# Fitting a nanobody to a charged and aromatic site

This site on NADH dehydrogenase subunit N from Mameliella posed a problem of mixed chemistry. The target's aromatic Phe38 and Tyr39 lay beside acidic Asp41, Glu42 and Asp46, with basic Arg43, Arg124 and Arg127 nearby. A binder had to cover the rings while accommodating both kinds of charge.

Target sequence: MIRAALLLCAFCASPVLAQEMTLSERLRALSAPAPTDFYEDERQGDLDLIASHAPALFGDDGAVIVMFSGPECGSCGTAWTDLQDMAQAQGVPVRLLDTGEPENAALMQALTLDTLPSYVMRDRLIRGEMPAFVLGRYLAE

Starting nanobody: QLQLVESGGGLVQAGGSMRLSCAASRNVIYYVVGWHRQAPGKQRELVAKIGRRKTDYADSVKGRFTISRDNTKNTVYLQMNSLKVEDTAVYYCAAGQSGLDEIYWGQGTQVTVSS

Every structure and binding verdict here came from computation, not experiment. Residues are numbered sequentially along each chain, not by an antibody scheme. Each step mutated the parent, meaning the best design so far.

## 1. Y30N/R52L

In CDR1, the binder's Tyr30 hydrogen-bonded to target Thr115 and lay against Arg127. In CDR2, Arg52 met the same arginine despite their like charges. Predicted affinity rose sharply, and both mutations were carried forward.

Asn30 kept the hydrogen bond, while Leu52 touched target Glu42 and Arg127. The pose shifted, giving binder Lys49 a salt bridge to target Asp41. The smaller side chains may have let the nanobody settle differently, but neither was tested alone.

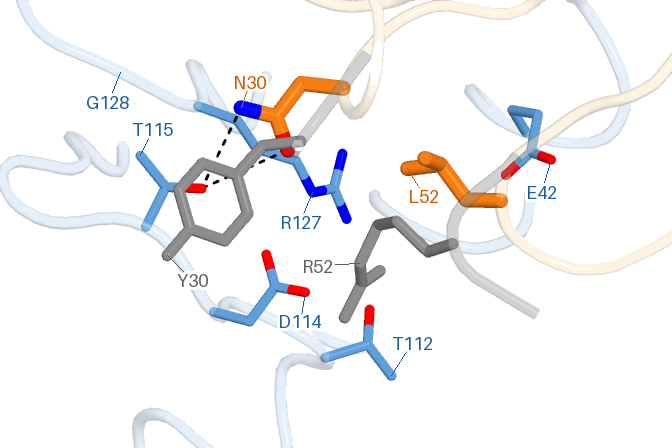
Y30N/R52L, with old side chains in gray, new ones in orange, and target residues including Glu42, Thr115 and Arg127 in blue. The close-ups each come from a single predicted structure, whose polar contacts are dashed; some don't hold up in repeat predictions, and the text doesn't count them.

## 2. G34W/G99I/I103S

The binder's Gly34 grazed target Phe38. In CDR3, the Gly99 backbone hydrogen-bonded to target Arg124, and Ile103 covered Phe38 and Tyr39. The variant scored far below the parent and was dropped.

No reliable pose emerged. Replacing two glycines with bulky residues may have crowded the interface or strained the backbone.

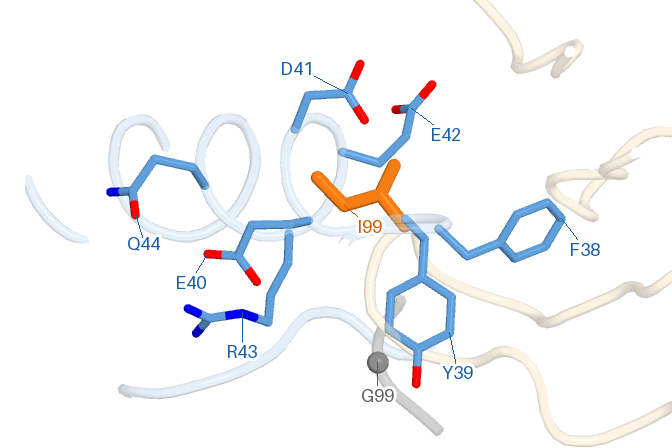
G99I overlaid on the parent's pose, with target residues Phe38 through Gln44.

## 3. K49V/G99L

The binder's Lys49, in CDR2, rested on target Phe38, hydrogen-bonded to its backbone and paired with Asp41. Gly99 held target Arg124 through its backbone. By the model, this variant was much less likely to bind.

It could not be placed with confidence. Valine cannot make lysine's polar contacts, a plausible cost, although Leu99 may also have contributed.

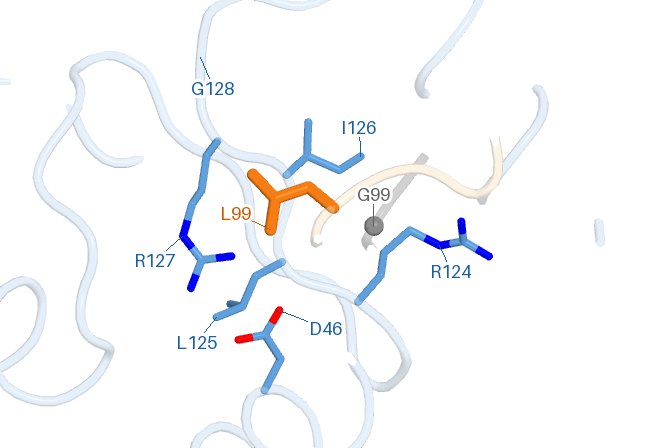
G99L overlaid on the parent's pose, with target Asp46 and Arg124 through Gly128.

## 4. G96Y/I103V

In CDR3, Gly96 only brushed the target's Phe38 and Tyr39, while Ile103 leaned on both. Predicted affinity was higher, and this variant became the parent.

In a shifted pose, Tyr96 covered target Thr36 and Tyr39, and Val103 touched these and Pro35. Framework His36 gained a hydrogen bond to target Tyr39. The new ring probably filled empty space, perhaps helped by the shorter valine.

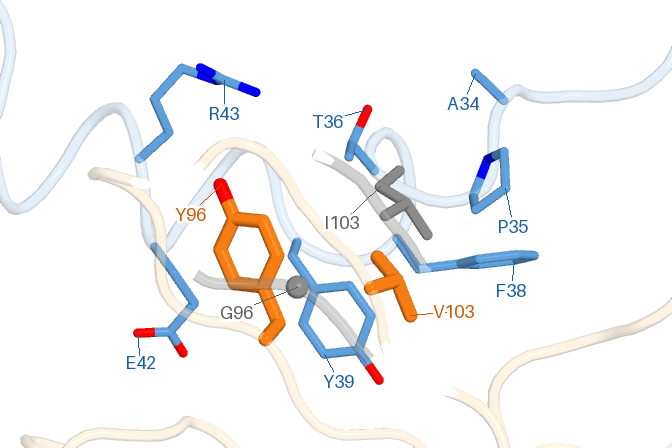
G96Y/I103V with target Pro35, Thr36, Phe38 and Tyr39.

## 5. L52R/Q97D/L100E

The binder's Leu52 and Gln97 touched target Arg127, with Gln97 also bonding to its backbone. Leu100 lay against target Met130 and Tyr138. The combination was predicted to be neutral, so the parent stayed.

Arg52 formed a salt bridge with target Asp114, Asp97 had no stable partner, and Glu100 retained only Met130. The gain may have offset the losses.

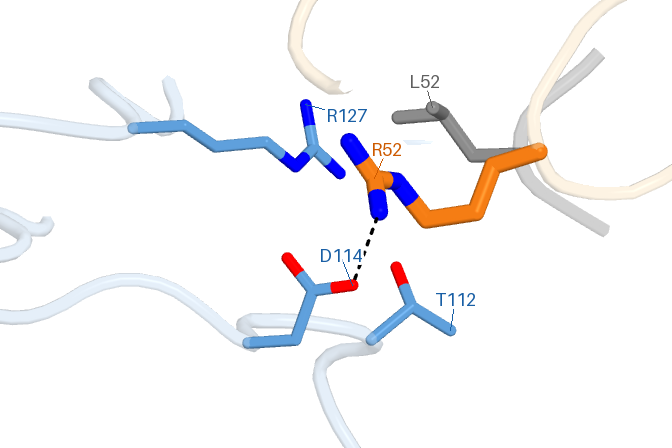
L52R with target Thr112, Asp114 and Arg127.

## 6. N30S/R53K

The binder's Asn30 hydrogen-bonded to target Thr115 and the Arg127 backbone. Arg53, in CDR2, formed salt bridges with target Glu42 and Asp46 and bonded to Thr112. Predicted affinity fell.

Ser30 lost both hydrogen bonds, and Lys53 hardly reached the target. Charge alone apparently could not reproduce the contacts of arginine's branched tip, though either mutation could explain the decline.

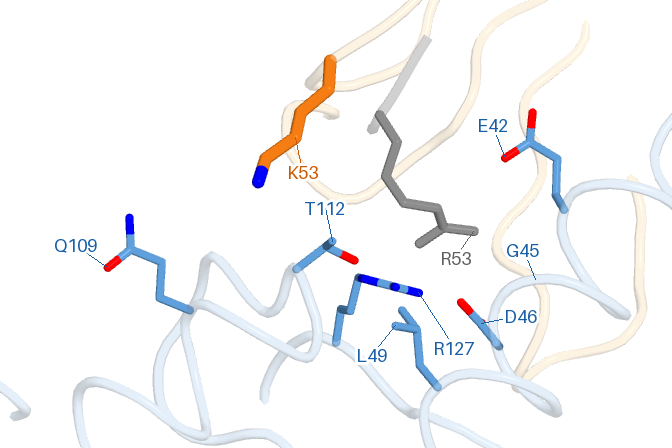
R53K with target Glu42, Asp46, Gln109 and Thr112.

## 7. Y96R/D101P

The binder's Tyr96 sat on target Thr36 and Tyr39, while Asp101 skimmed Thr36 and Arg43. This pair was predicted to be strongly deleterious.

Arg96 retained only target Tyr39, Pro101 met Tyr138, and binder His36 lost its hold on Tyr39. Poorer aromatic packing or a loop constrained by proline could have been responsible.

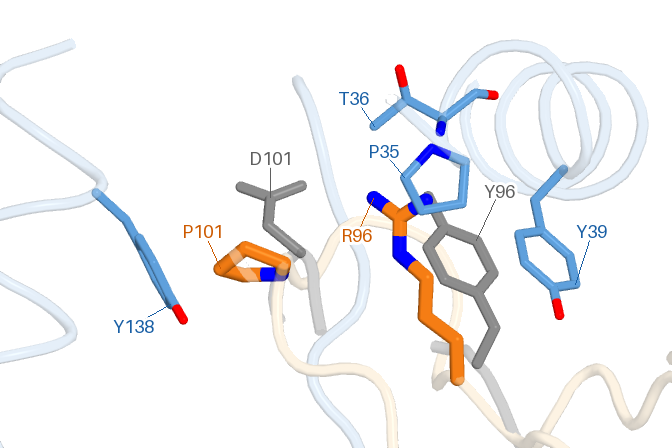
Y96R/D101P with target Thr36, Tyr39 and Tyr138, the parent overlaid on the new pose.

## 8. K49F/Q97Y

In the parent, Lys49 paired with target Asp41 and Glu42, and Gln97 bonded to the backbone of target Arg127. Predicted affinity was far lower after the change.

The model found no convincing pose. Phenylalanine offered the acids no countercharge, a likely penalty that could not be separated from the effect of Tyr97.

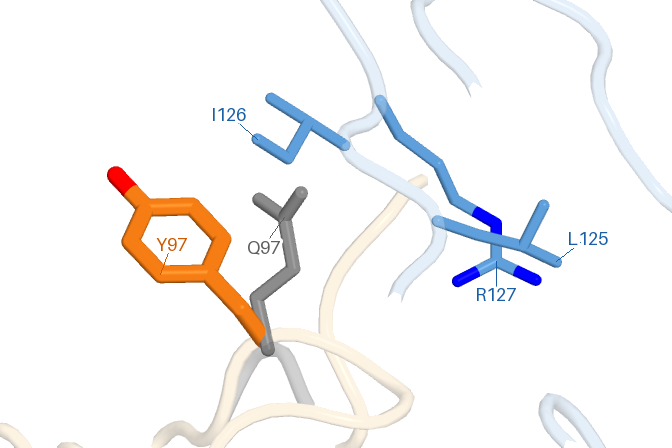
Q97Y overlaid on the parent's pose, with target Leu125, Ile126 and Arg127.

## 9. I29M/S98V

Ile29, in CDR1, lightly touched target Asp114 and Thr115. Ser98, in CDR3, contacted target Arg43 and hydrogen-bonded to Asp46. The variant scored about level with the parent and was not kept.

Met29 made no lasting contact, while Val98 lay against target Glu42 and Arg43. Added packing perhaps compensated for lost polar contacts.

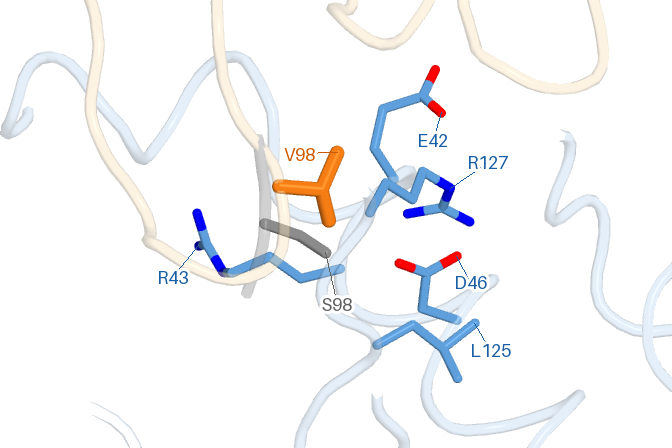
S98V with target Glu42, Arg43 and Asp46.

## 10. N30Y/L52R/Q97M

The binder's Asn30, Leu52 and Gln97 all touched target Arg127, and both amides bonded to its backbone. The model rated the variant less likely to bind.

Tyr30 still bonded to target Thr115, and Arg52 paired with Asp114, but Met97 scarcely met Arg127. Losing both bonds to that backbone may have contributed, although the contacts did not settle the cause.

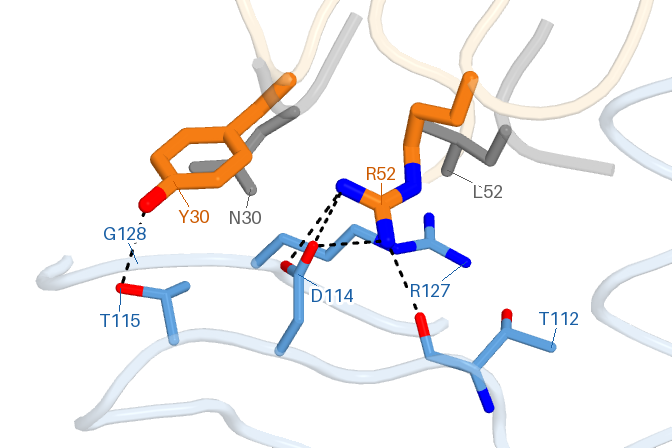
N30Y/L52R with target Asp114, Thr115 and Arg127.

## 11. K49N/K54N

Both CDR2 lysines formed salt bridges with the target's Asp41 and Glu42. Predicted affinity fell steeply.

No dependable pose remained. Removing two positive charges probably weakened attraction to the acidic helix.

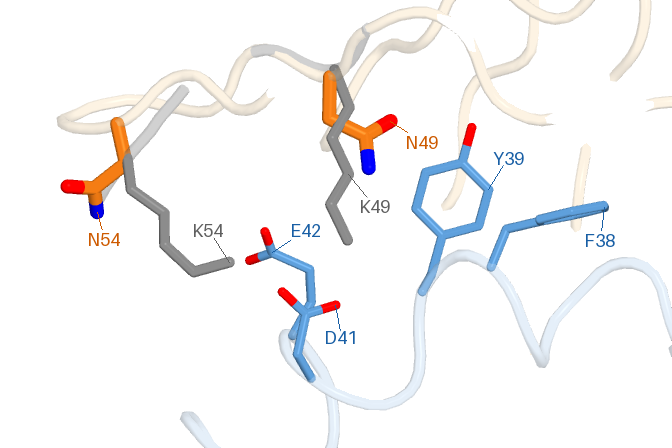
K49N/K54N overlaid on the parent's pose, with target Phe38, Tyr39, Asp41 and Glu42.

## 12. Q97E/S98E

The binder's Gln97 hydrogen-bonded to the backbone of target Arg127, and Ser98 to target Asp46. The double mutant scored far below the parent.

Glu97 had no steady partner. Glu98 gained a salt bridge to target Arg127 but sat near Glu42 and Asp46, whose repulsion likely outweighed it.

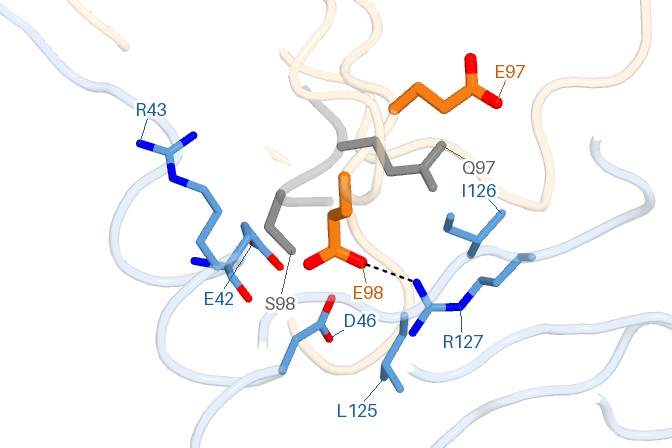
Q97E/S98E with target Glu42, Asp46 and Arg127.

## 13. S98R/D101F

The binder's Ser98 bonded to target Asp46, while Asp101 made only glancing contact with Thr36 and Arg43. Predicted affinity was essentially unchanged, and the parent was retained.

Arg98 paired with target Asp46, and Phe101 nestled against Arg43, Leu47, Asp123 and Arg124. Binder Asn30, however, traded two hydrogen bonds for one to target Asp114. Such rearrangements may have cancelled the gains.

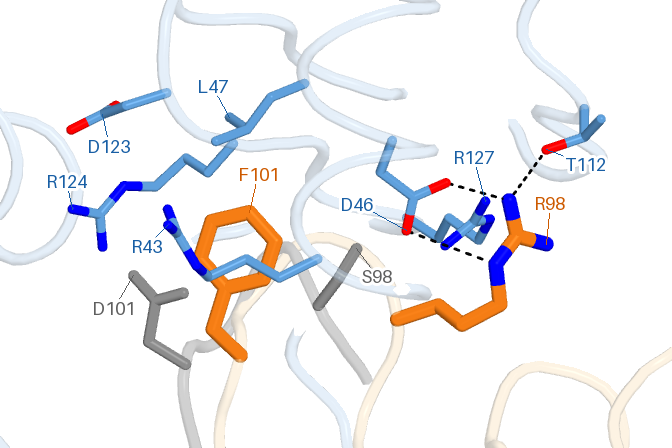
S98R/D101F with target Arg43, Asp46 and Arg124, the parent overlaid on the new pose.

## 14. Y96V/G99M

The binder's Tyr96 covered target Thr36 and Tyr39, and the Gly99 backbone bonded to target Arg124. Together, the mutations were predicted to be deleterious.

Met99 kept that bond and packed broadly, so a large residue could fit here. But the pose shifted, Val96 met target Phe38 and Tyr39, and binder His36 lost Tyr39. Removing the ring may have cost more than methionine supplied.

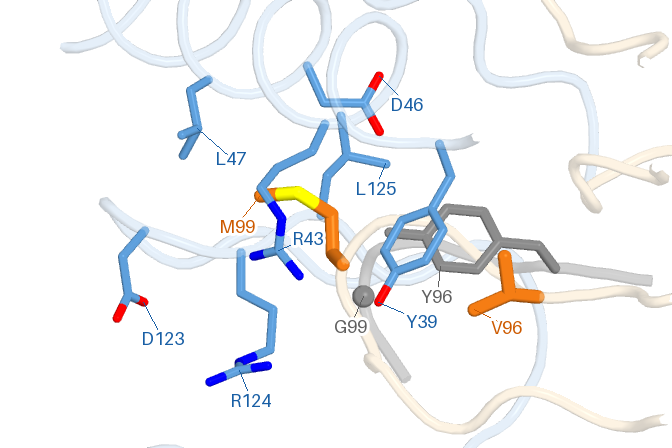
Y96V/G99M with target Tyr39, Arg43, Asp46 and Arg124.

## 15. N30Q/V32F/K49R

In CDR1, Asn30 bonded to target Thr115 and Arg127, and Val32 touched Tyr39 and Glu42. Binder Lys49 paired with target Asp41 and Glu42. Binding became far less likely, by the model.

The variant had no trustworthy pose. All three side chains grew, suggesting crowding despite the preserved charge.

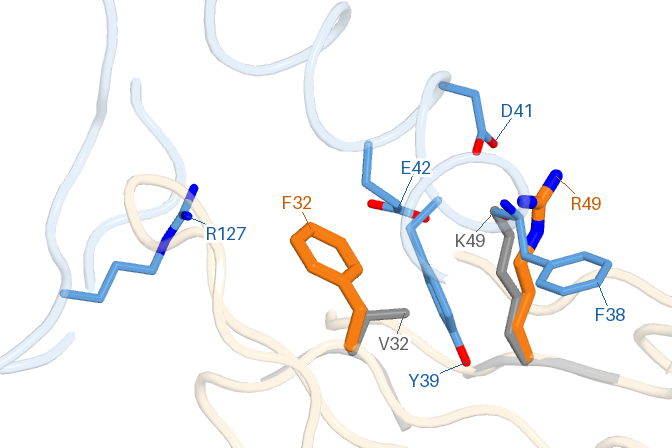
V32F/K49R overlaid on the parent's pose, with target Tyr39, Asp41 and Glu42.

## 16. V32L/D101R

The binder's Val32 rested against target Tyr39 and Glu42, while Asp101 grazed Thr36 and Arg43. Predicted affinity was much lower.

Leu32 kept the same partners. Arg101 paired with target Asp123 but approached Arg43 and Arg124, and binder Lys49 lost its bond to target Phe38. Repulsion between arginines was a plausible cause, as was leucine's extra bulk.

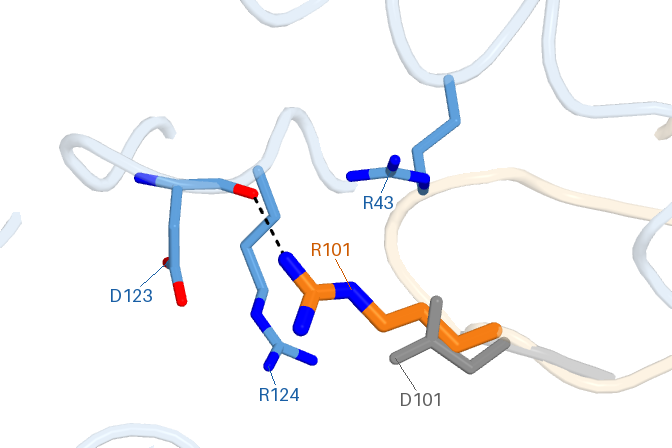
D101R with target Arg43, Asp123 and Arg124.

## 17. V28I/L52R/Q97D

Val28, in CDR1, had no stable target contact. The binder's Leu52 and Gln97 touched target Arg127, with Gln97 bonding to its backbone. The variant scored above the parent and replaced it.

Ile28 and Asp97 made no steady contacts. Arg52 remained against target Arg127 and bonded through its backbone to Glu42. Binder Ser98 gained a hydrogen bond to target Arg127, and Tyr96 reached Glu42. Step 5 shared L52R/Q97D, so retaining Leu100 or an indirect effect of Ile28 probably made the difference.

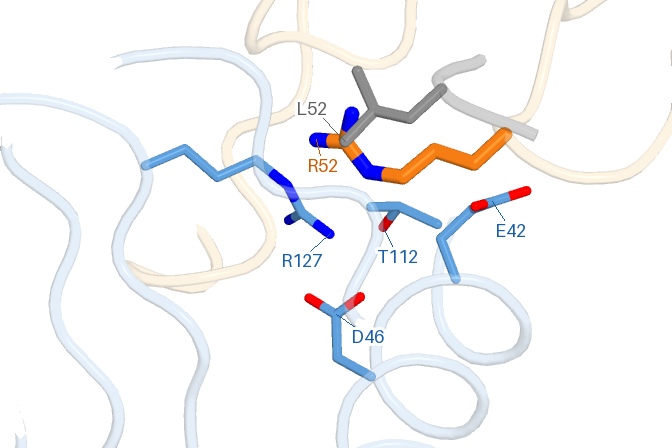
L52R with target Glu42, Asp46, Thr112 and Arg127.

## 18. Y96A/V103I

The binder's Tyr96 spanned target Thr36, Tyr39 and Glu42, while Val103 touched Pro35, Thr36 and Tyr39. Predicted affinity fell sharply, and the parent stood.

The pose shifted, bringing both new residues against target Phe38 and breaking the bond from binder His36 to target Tyr39. That bond disappeared in every variant that replaced Tyr96, suggesting that the ring helped set the orientation.

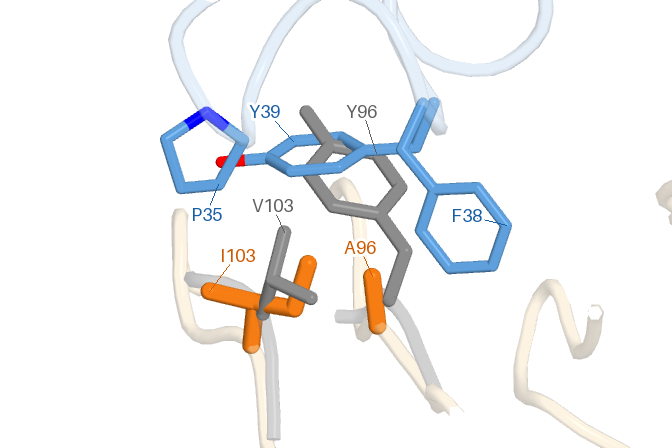
Y96A/V103I with target Pro35, Phe38 and Tyr39, the parent overlaid on the new pose.

## The resulting design

The best design came from step 17 and carried V28I/Y30N/G96Y/Q97D/I103V, with position 52 restored to arginine. Its interface was confidently modelled, and its predicted affinity was far higher than the starting nanobody's.

Final sequence: QLQLVESGGGLVQAGGSMRLSCAASRNIINYVVGWHRQAPGKQRELVAKIGRRKTDYADSVKGRFTISRDNTKNTVYLQMNSLKVEDTAVYYCAAYDSGLDEVYWGQGTQVTVSS

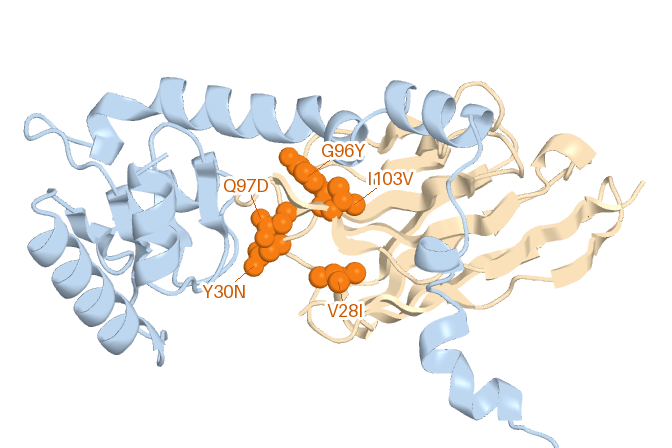
The final complex, with the target in pale blue, the binder in pale orange and side chains that differ from the start as orange spheres.

## What this target wants from a binder

Because mutations always came in groups, preferences at single positions remain inferences. Around the target's Pro35 to Tyr39, the predictions favored aromatic Tyr96 with compact Val32 and Val103, supported by framework His36 and Leu46. Opposite the target's Asp41, Glu42 and Asp46, they favored Lys49 and Arg53 in particular.

Elsewhere on the binder, they favored small hydrogen-bonding residues at 30 and 98, glycine at 99, and hydrophobic Leu100 against target Met130 and Tyr138. Position 52 accepted leucine or arginine, and position 98 tolerated valine or arginine.

The predictions argued against replacing binder Lys49 or Tyr96, enlarging Val32 or Gly99, and placing glutamate at 98 or arginine at 101, where a new salt bridge came with two like-charged neighbors on the target.